Interviewer: The target is gamma-glutamylcyclotransferase from Rhodobacterales.

Target sequence: MPGLTGIDLVFVYGTLRPAVAHAAAARHLLREAQVLGPATVAGRLYLLSWYPGLVAARAAGDQVRGDLLALPAGSSLLKALDAYEGYDPAVPAASPFRRECREVTGPQGRVAAWLYAWHGPLEGARRIPSGDFISWEG

Starting nanobody, numbered sequentially: QVQLAESGGGLVQPGGSLRLSCSASGGLSGIWSVGWYRQAPGKQRELVASIRLPGLPGTNYADSVKGRFTISRDNVEKRVYLEMNNLKPEDTAVYYCNALYGSKEYWGQGTQVTVSS

Predicted complex (target, then binder):
């Protein structure tokens, strides 16, 4: 377990961020996780619908702002997060959001964390230049 | 390849109702989301309503249609519907069904909705 799948952190940048998690299911998931505080990851943020998508950085300084969550040991919370995002690990190609492990800068420095990256289309999507879904006013 | 078919468009008086239907070849299995878009003459195509199919249920509506339109899915008939109530002349447009599967979008041919007295 240590070293291979020792990742117990999740970076959230959209509808699961504590400040905007208004849906009952989102609030339920957040009560089961420990919110560690604000974090950033290299990448770009696009407004896809009522929810944003994170894609790879294309320039130095491209950042996405979010929050870092700790998953309880032995919990099924990661599986519940997969379900919330509509990600099926048995059929990843059918899911436009895919769970990936990335280096994230959190409150205690750089750490490895899970996140859900967008692999779907971007044509017509508006970039959020700040990388911050919470302060987006489009 | 996903092929989409819309139905239910037509001519209706202001205040009337229509139900649009969208079906996909092979049914709804594997489709991430279905959206209804509309395009009026001289205007850009705009999102009207969308429904996320896998995972946590979620719907979204344009402000101009909130409280009047309802998007829903029927798992038995394997269709997505747009129920349009209290229709107004500004709702006149070609309505398109859009589906997202994996990294690709698929579009139907469109169905005309005309609201006129």
């Amino acid at each position: 377990m240590p070293g291979l799948t020792g990742i117990d952190l999740v970076f959230v940048y959209g509808t699961l961020r504590p400040a905007v998690a208004h849906a009952a299911a989102a609030r339920h998931l957040l009560r089961e996780a420990q919110v560690l505080g604000p974090a950033t990851v290299a990448g770009r943020l696009y407004l896809l619908s009522w929810y944003p998508g994170l894609v790879a950085a294309r320039a130095a300084g491209d950042q996405v702002r979010g929050d870092l969550l700790a998953l309880p040991a032995g919990s099924s919370l990661l599986k519940a997060l997969d379900a919330y995002e509509g990600y099926d690990p048995a059929v990843p190609a059918a899911s436009p959001f895919r769970r990936e492990c990335r280096e994230v800068t959190g409150p205690q420095g750089r750490v490895a964390a899970w996140l859900y990256a967008w692999h779907g289309p971007l044509e017509g999507a508006r970039r959020i230049p700040s990388g911050d879904f919470i302060s987006w006013e489009g | 390849q996903v092929q989409l078919a819309e139905s239910g468009g037509g001519l209706v008086q202001p205040g009337g109702s229509l139900r649009l239907s969208c079906s996909a070849s092979g049914g709804l299995s594997g489709i991430w989301s279905v959206g209804w878009y509309r395009q009026a003459p001289g205007k850009q195509r705009e999102l009207v309503a969308s429904i996320r199919l896998p995972g946590l249920p979620g719907t979204n509506y344009a402000d101009s249609v909130k409280g009047r339109f309802t998007i829903s899915r029927d798992n038995v008939e394997k269709r997505v519907y747009l129920e349009m109530n209290n229709l107004k002349p500004e709702d006149t447009a070609v309505y398109y069904c859009n589906a997202l599967y994996g990294s690709k979008e698929y579009w139907g041919q469109g169905t005309q909705v005309t609201v006129s007295s």

Designer: All structures and binding effects here are computed, not measured.

Interviewer: Binder Leu56, in CDR2, rests against target Tyr84. Would I regret ordering Leu56 to Val?

Designer: Not really; predicted binding is about the same. Valine keeps Tyr84, forms a backbone hydrogen bond with it and reaches target Ala25. With no overall gain, leucine stays.

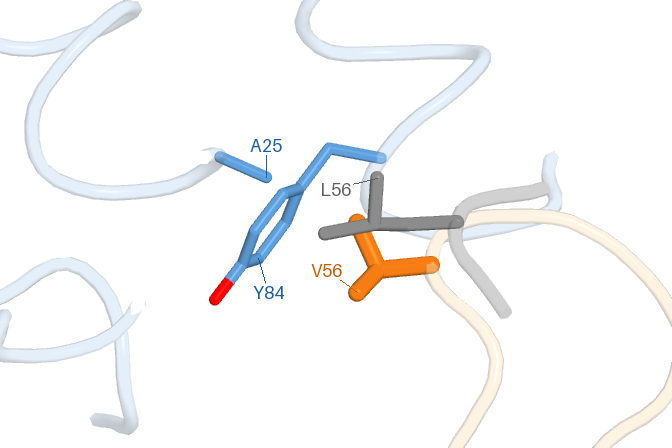
Leu56 to Val near target Ala25 and Tyr84, with the old side chain gray, the new one orange and target residues blue. These views use one predicted model apiece and draw its polar contacts as dashes; the discussion ignores those that don't recur across predictions.

Interviewer: Binder Ser103, in CDR3, grazes target His119, Gly120 and Pro121. Would you expect Ser103 to His to destabilise the complex?

Designer: Yes, that is the prediction, and no reliable pose emerges. The ring may crowd this target loop.

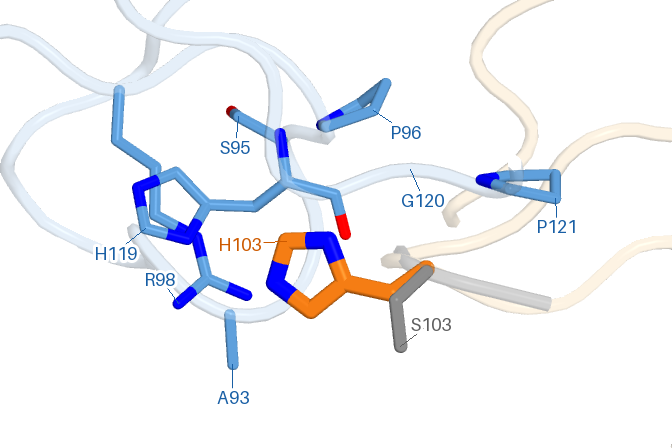
Ser103 to His, overlaid on the earlier pose near target Pro96, Arg98 and His119.

Interviewer: Binder Ser50, in CDR2, lightly touches target Ser49. Say whether Ser50 to Arg raises binding.

Designer: It doesn't; predicted binding falls sharply, and the binder's placement becomes uncertain. A long, charged side chain may not fit there.

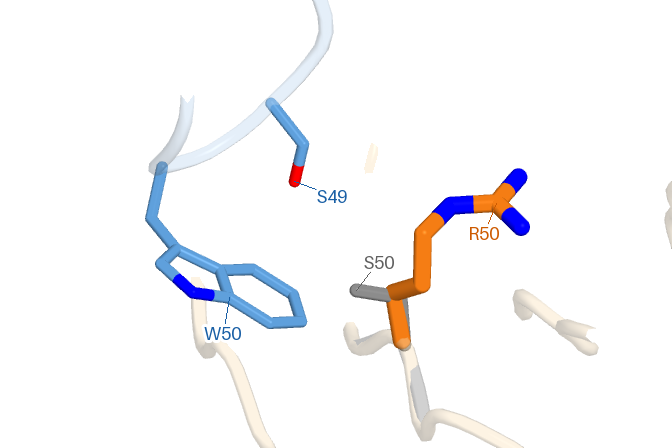
Ser50 to Arg, overlaid on the earlier pose near target Ser49 and Trp50.

Interviewer: Imagine changing only binder Ser103 to Phe, where serine skims the target's His119 loop. How would affinity compare?

Designer: Predicted affinity is far lower, with no dependable pose. As with histidine, bulk is a plausible cause.

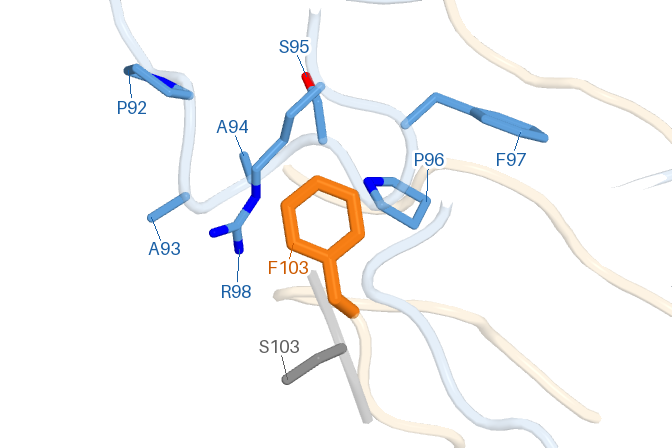
Ser103 to Phe, overlaid on the earlier pose near target Pro92 through Arg98.

Interviewer: Binder Pro54, in CDR2, lies against target Gly86. Is Pro54 to Thr likely to hurt the interaction?

Designer: No, it should help, and this becomes the best design so far. Threonine keeps Gly86, while binder Arg52 gains contact with target Tyr51. Removing proline's rigid ring may let the loop settle better.

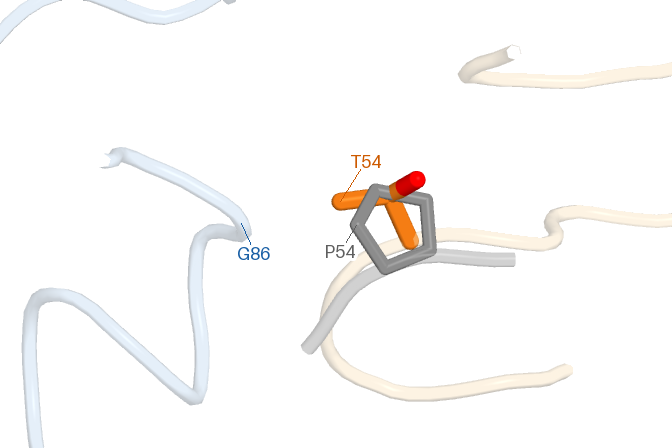
Pro54 to Thr beside target Gly86.

Interviewer: Binder Gly30, in CDR1, brushes target Ala94, and binder Gly55, in CDR2, brushes target Ala83 through Gly86. Would I regret ordering Gly30 to Ile with Gly55 to Ala?

Designer: Probably; predicted binding is much worse, and the pose is unresolved. Either glycine could provide needed clearance or flexibility, but this variant can't separate them.

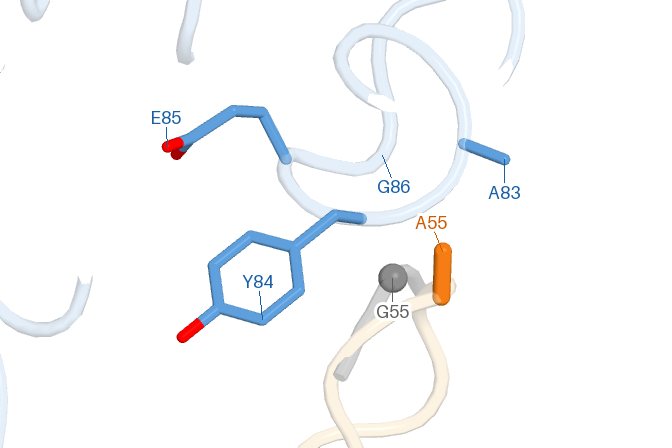
Gly55 to Ala, overlaid on the earlier pose near target Ala83 through Gly86.

Interviewer: Would Gly55 to Asn alone, at that light contact with target Ala83 through Gly86, destabilise the complex?

Designer: Yes, severely in the prediction, leaving no trustworthy pose. Glycine may allow a turn or close approach that side chains obstruct.

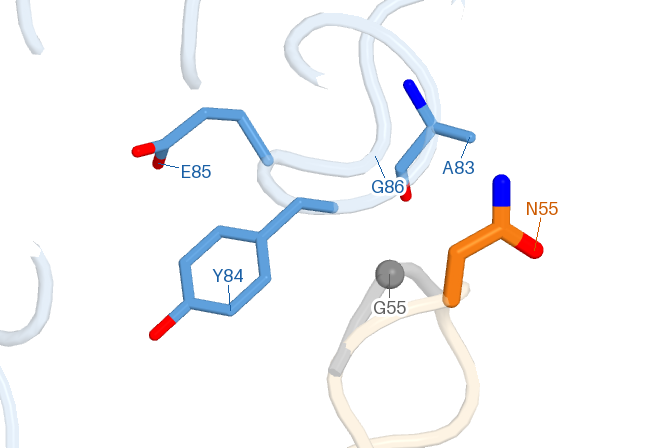
Gly55 to Asn, overlaid on the earlier pose near target Ala83 through Gly86.

Interviewer: Binder Ser103 now skirts target Arg98 as well as His119 through Pro121. Say whether Ser103 to Val raises binding.

Designer: It doesn't; predicted binding drops steeply, without a convincing pose. In this CDR3, even a small branched residue seems hard to accommodate.

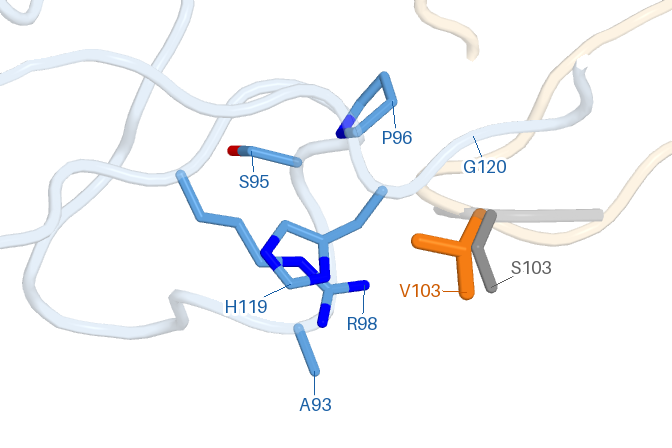
Ser103 to Val, overlaid on the earlier pose near target Pro96, Arg98 and His119.

Interviewer: Imagine pairing Ser103 to Val with Gly102 to Arg. The serine has those same faint contacts, and the glycine grazes target Ala93 through Pro96. How would affinity compare?

Designer: Predicted affinity is higher, so both changes carry forward. Arg102 sits against target Ala94, and Val103 against target Pro96. Binder Trp32 trades target Glu85 for Trp118, and binder Leu100 loses Pro96. Since valine alone fares badly, arginine may reshape the loop to accommodate it. Arginine's effect alone is unknown.

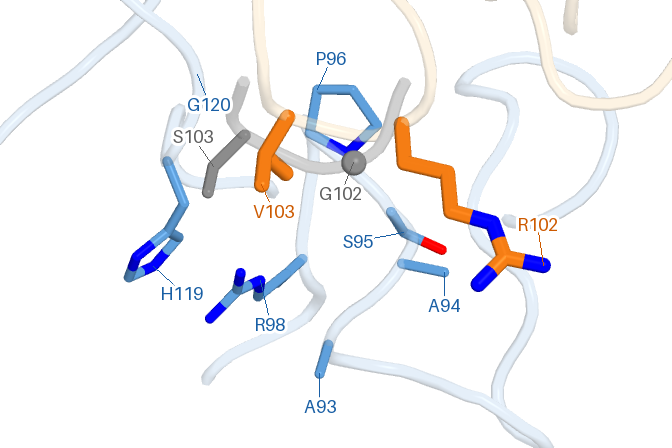
Gly102 to Arg and Ser103 to Val near target Ala94, Pro96 and Arg98.

Interviewer: Binder Leu56 now both touches target Tyr84 and shares a backbone hydrogen bond with it. Is Leu56 to Val likely to hurt here?

Designer: Yes, the prediction is far worse. The binder adopts a different pose, with Val56 against target Leu36. The contacts don't explain why so small a change moves it.

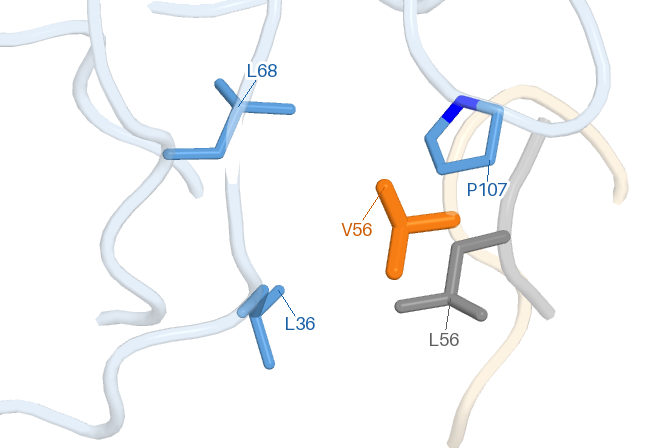
Leu56 to Val near target Leu36, Leu68 and Pro107, with the earlier binder overlaid on the new pose.

Interviewer: Binder Trp32, in CDR1, hydrogen-bonds to target Tyr51 and nestles against Gly86, Pro96, Phe97 and Trp118. Would I regret ordering Trp32 to Arg?

Designer: Probably; predicted binding is much weaker, and no clear pose remains. This largely nonpolar, aromatic patch probably suits a ring better than a charge.

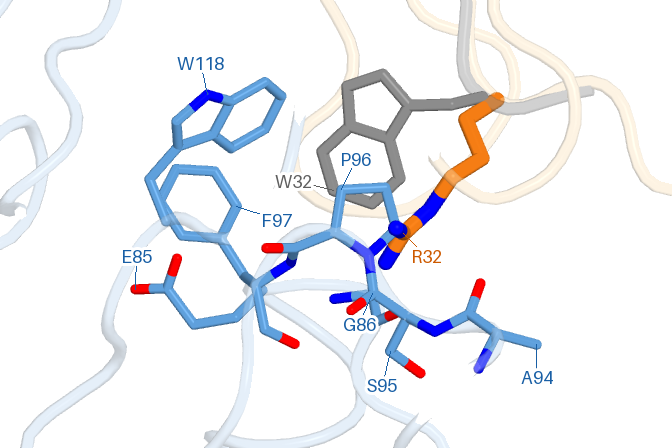
Trp32 to Arg, overlaid on the earlier pose near target Pro96, Phe97 and Trp118.

Interviewer: Would replacing that same tryptophan's contacts through Trp32 to Phe destabilise the complex?

Designer: No, the complex is predicted to be stabilised, making this the best design so far. Phenylalanine gives up the hydrogen bond and Gly86 but fits against target Tyr51, Pro96, Phe97 and Trp118. Binder Leu100 regains Pro96, and binder Arg52 hydrogen-bonds to target Tyr84's backbone. The smaller ring may let its neighbours seat better.

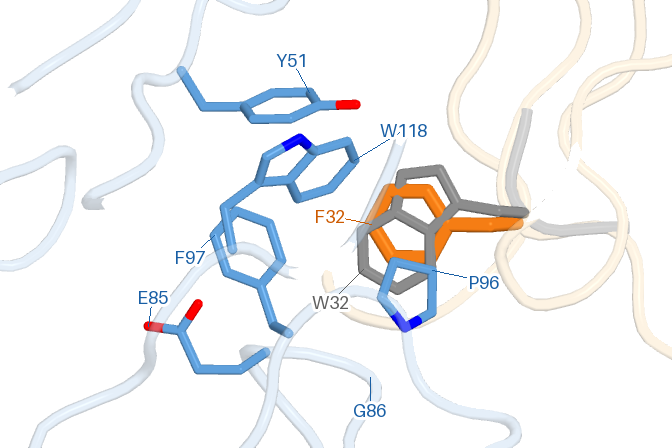
Trp32 to Phe among target Tyr51, Pro96, Phe97 and Trp118.

Interviewer: Binder Leu56 still has its contact and backbone bond with target Tyr84. Say whether Leu56 to Val raises binding with Phe32 present.

Designer: It does in the prediction, and the change is kept. Valine preserves both interactions and adds target Trp50, while binder Val103 regains target Pro96. This change has been neutral, very harmful and helpful, so its value apparently depends on the surrounding design.

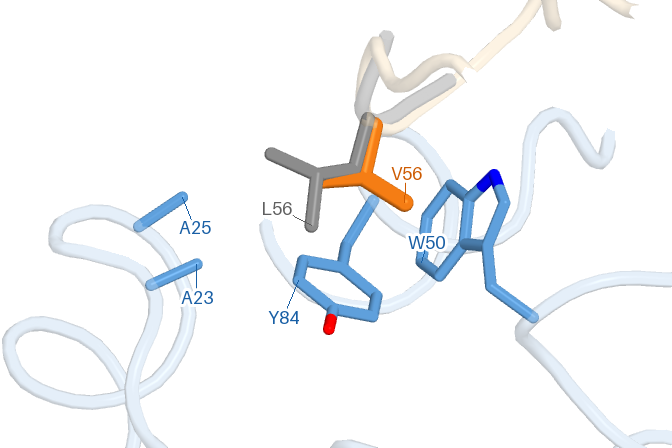
Leu56 to Val near target Ala23, Ala25, Trp50 and Tyr84.

Interviewer: Binder Arg52, in CDR2, lies against target Trp50 and Tyr51 and hydrogen-bonds to Glu85's backbone. Imagine Arg52 to Asn. How would affinity compare?

Designer: Predicted affinity is far lower, with no settled pose. Asparagine can donate hydrogen bonds but is probably too short to span these partners.

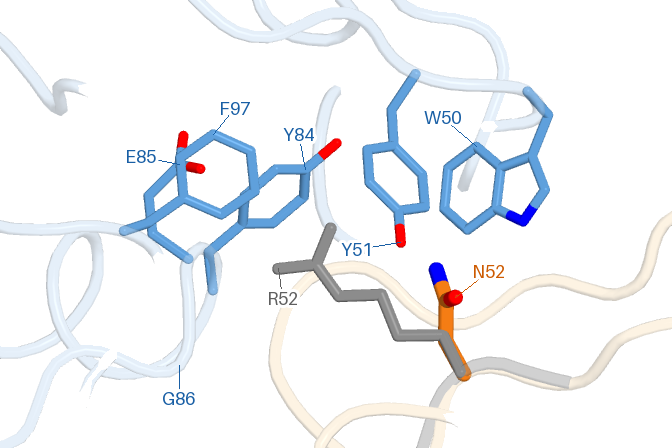
Arg52 to Asn, overlaid on the earlier pose near target Trp50, Tyr51 and Glu85.

Interviewer: Is Arg52 to Ile likely to hurt the interaction at those same target rings and backbone?

Designer: Yes, it is predicted to hurt greatly, and the pose is again uncertain. Isoleucine offers nonpolar surface but lacks arginine's reach and hydrogen-bonding tip, so arginine stays.

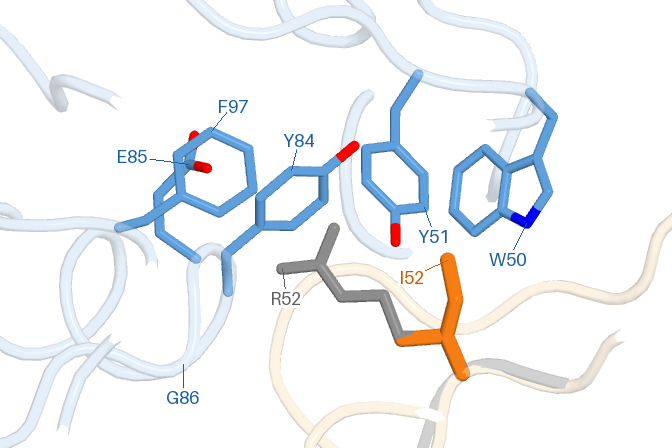
Arg52 to Ile, overlaid on the earlier pose near target Trp50, Tyr51 and Glu85.

Interviewer: Which design comes out best overall?

Designer: The one combining Trp32 to Phe, Pro54 to Thr, Leu56 to Val, Gly102 to Arg and Ser103 to Val. Its predicted binding is far better than the starting design's, with a confidently modelled interface.

Final sequence: QVQLAESGGGLVQPGGSLRLSCSASGGLSGIFSVGWYRQAPGKQRELVASIRLTGVPGTNYADSVKGRFTISRDNVEKRVYLEMNNLKPEDTAVYYCNALYRVKEYWGQGTQVTVSS

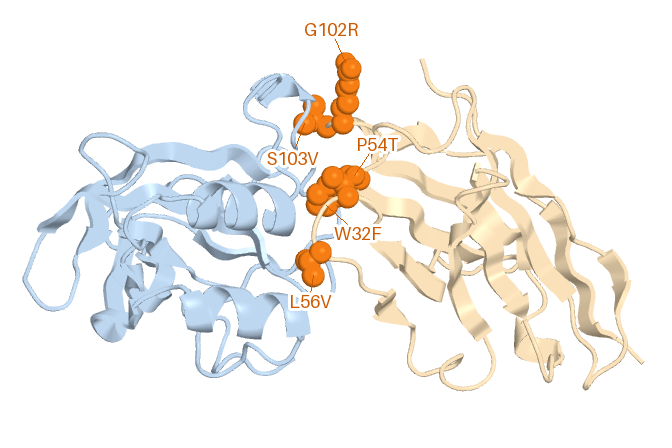
The final complex, with the target pale blue, the binder pale orange and changed side chains as orange spheres.

Interviewer: What does this target want from a binder?

Designer: The predictions favor a compact aromatic ring at binder position 32, against target Tyr51, Pro96, Phe97 and Trp118. At binder position 52 they favor arginine, which spans target Trp50 and Tyr51 and donates a hydrogen bond to Glu85's backbone. Nearby, binder Thr54 covers target Gly86, and binder Val56 meets target Trp50 and Tyr84, though valine helps only once Phe32 is present.

In CDR3, the binder's nonpolar Leu100 covers target Pro96, Trp118 and Pro121, with binder Glu105 also touching Pro121. Binder Arg102 and Val103 are favored as a pair, against target Ala94 and Pro96.

The predictions argue against arginine at binder positions 32 or 50, shortening Arg52, replacing Gly55, or enlarging Ser103 on its own.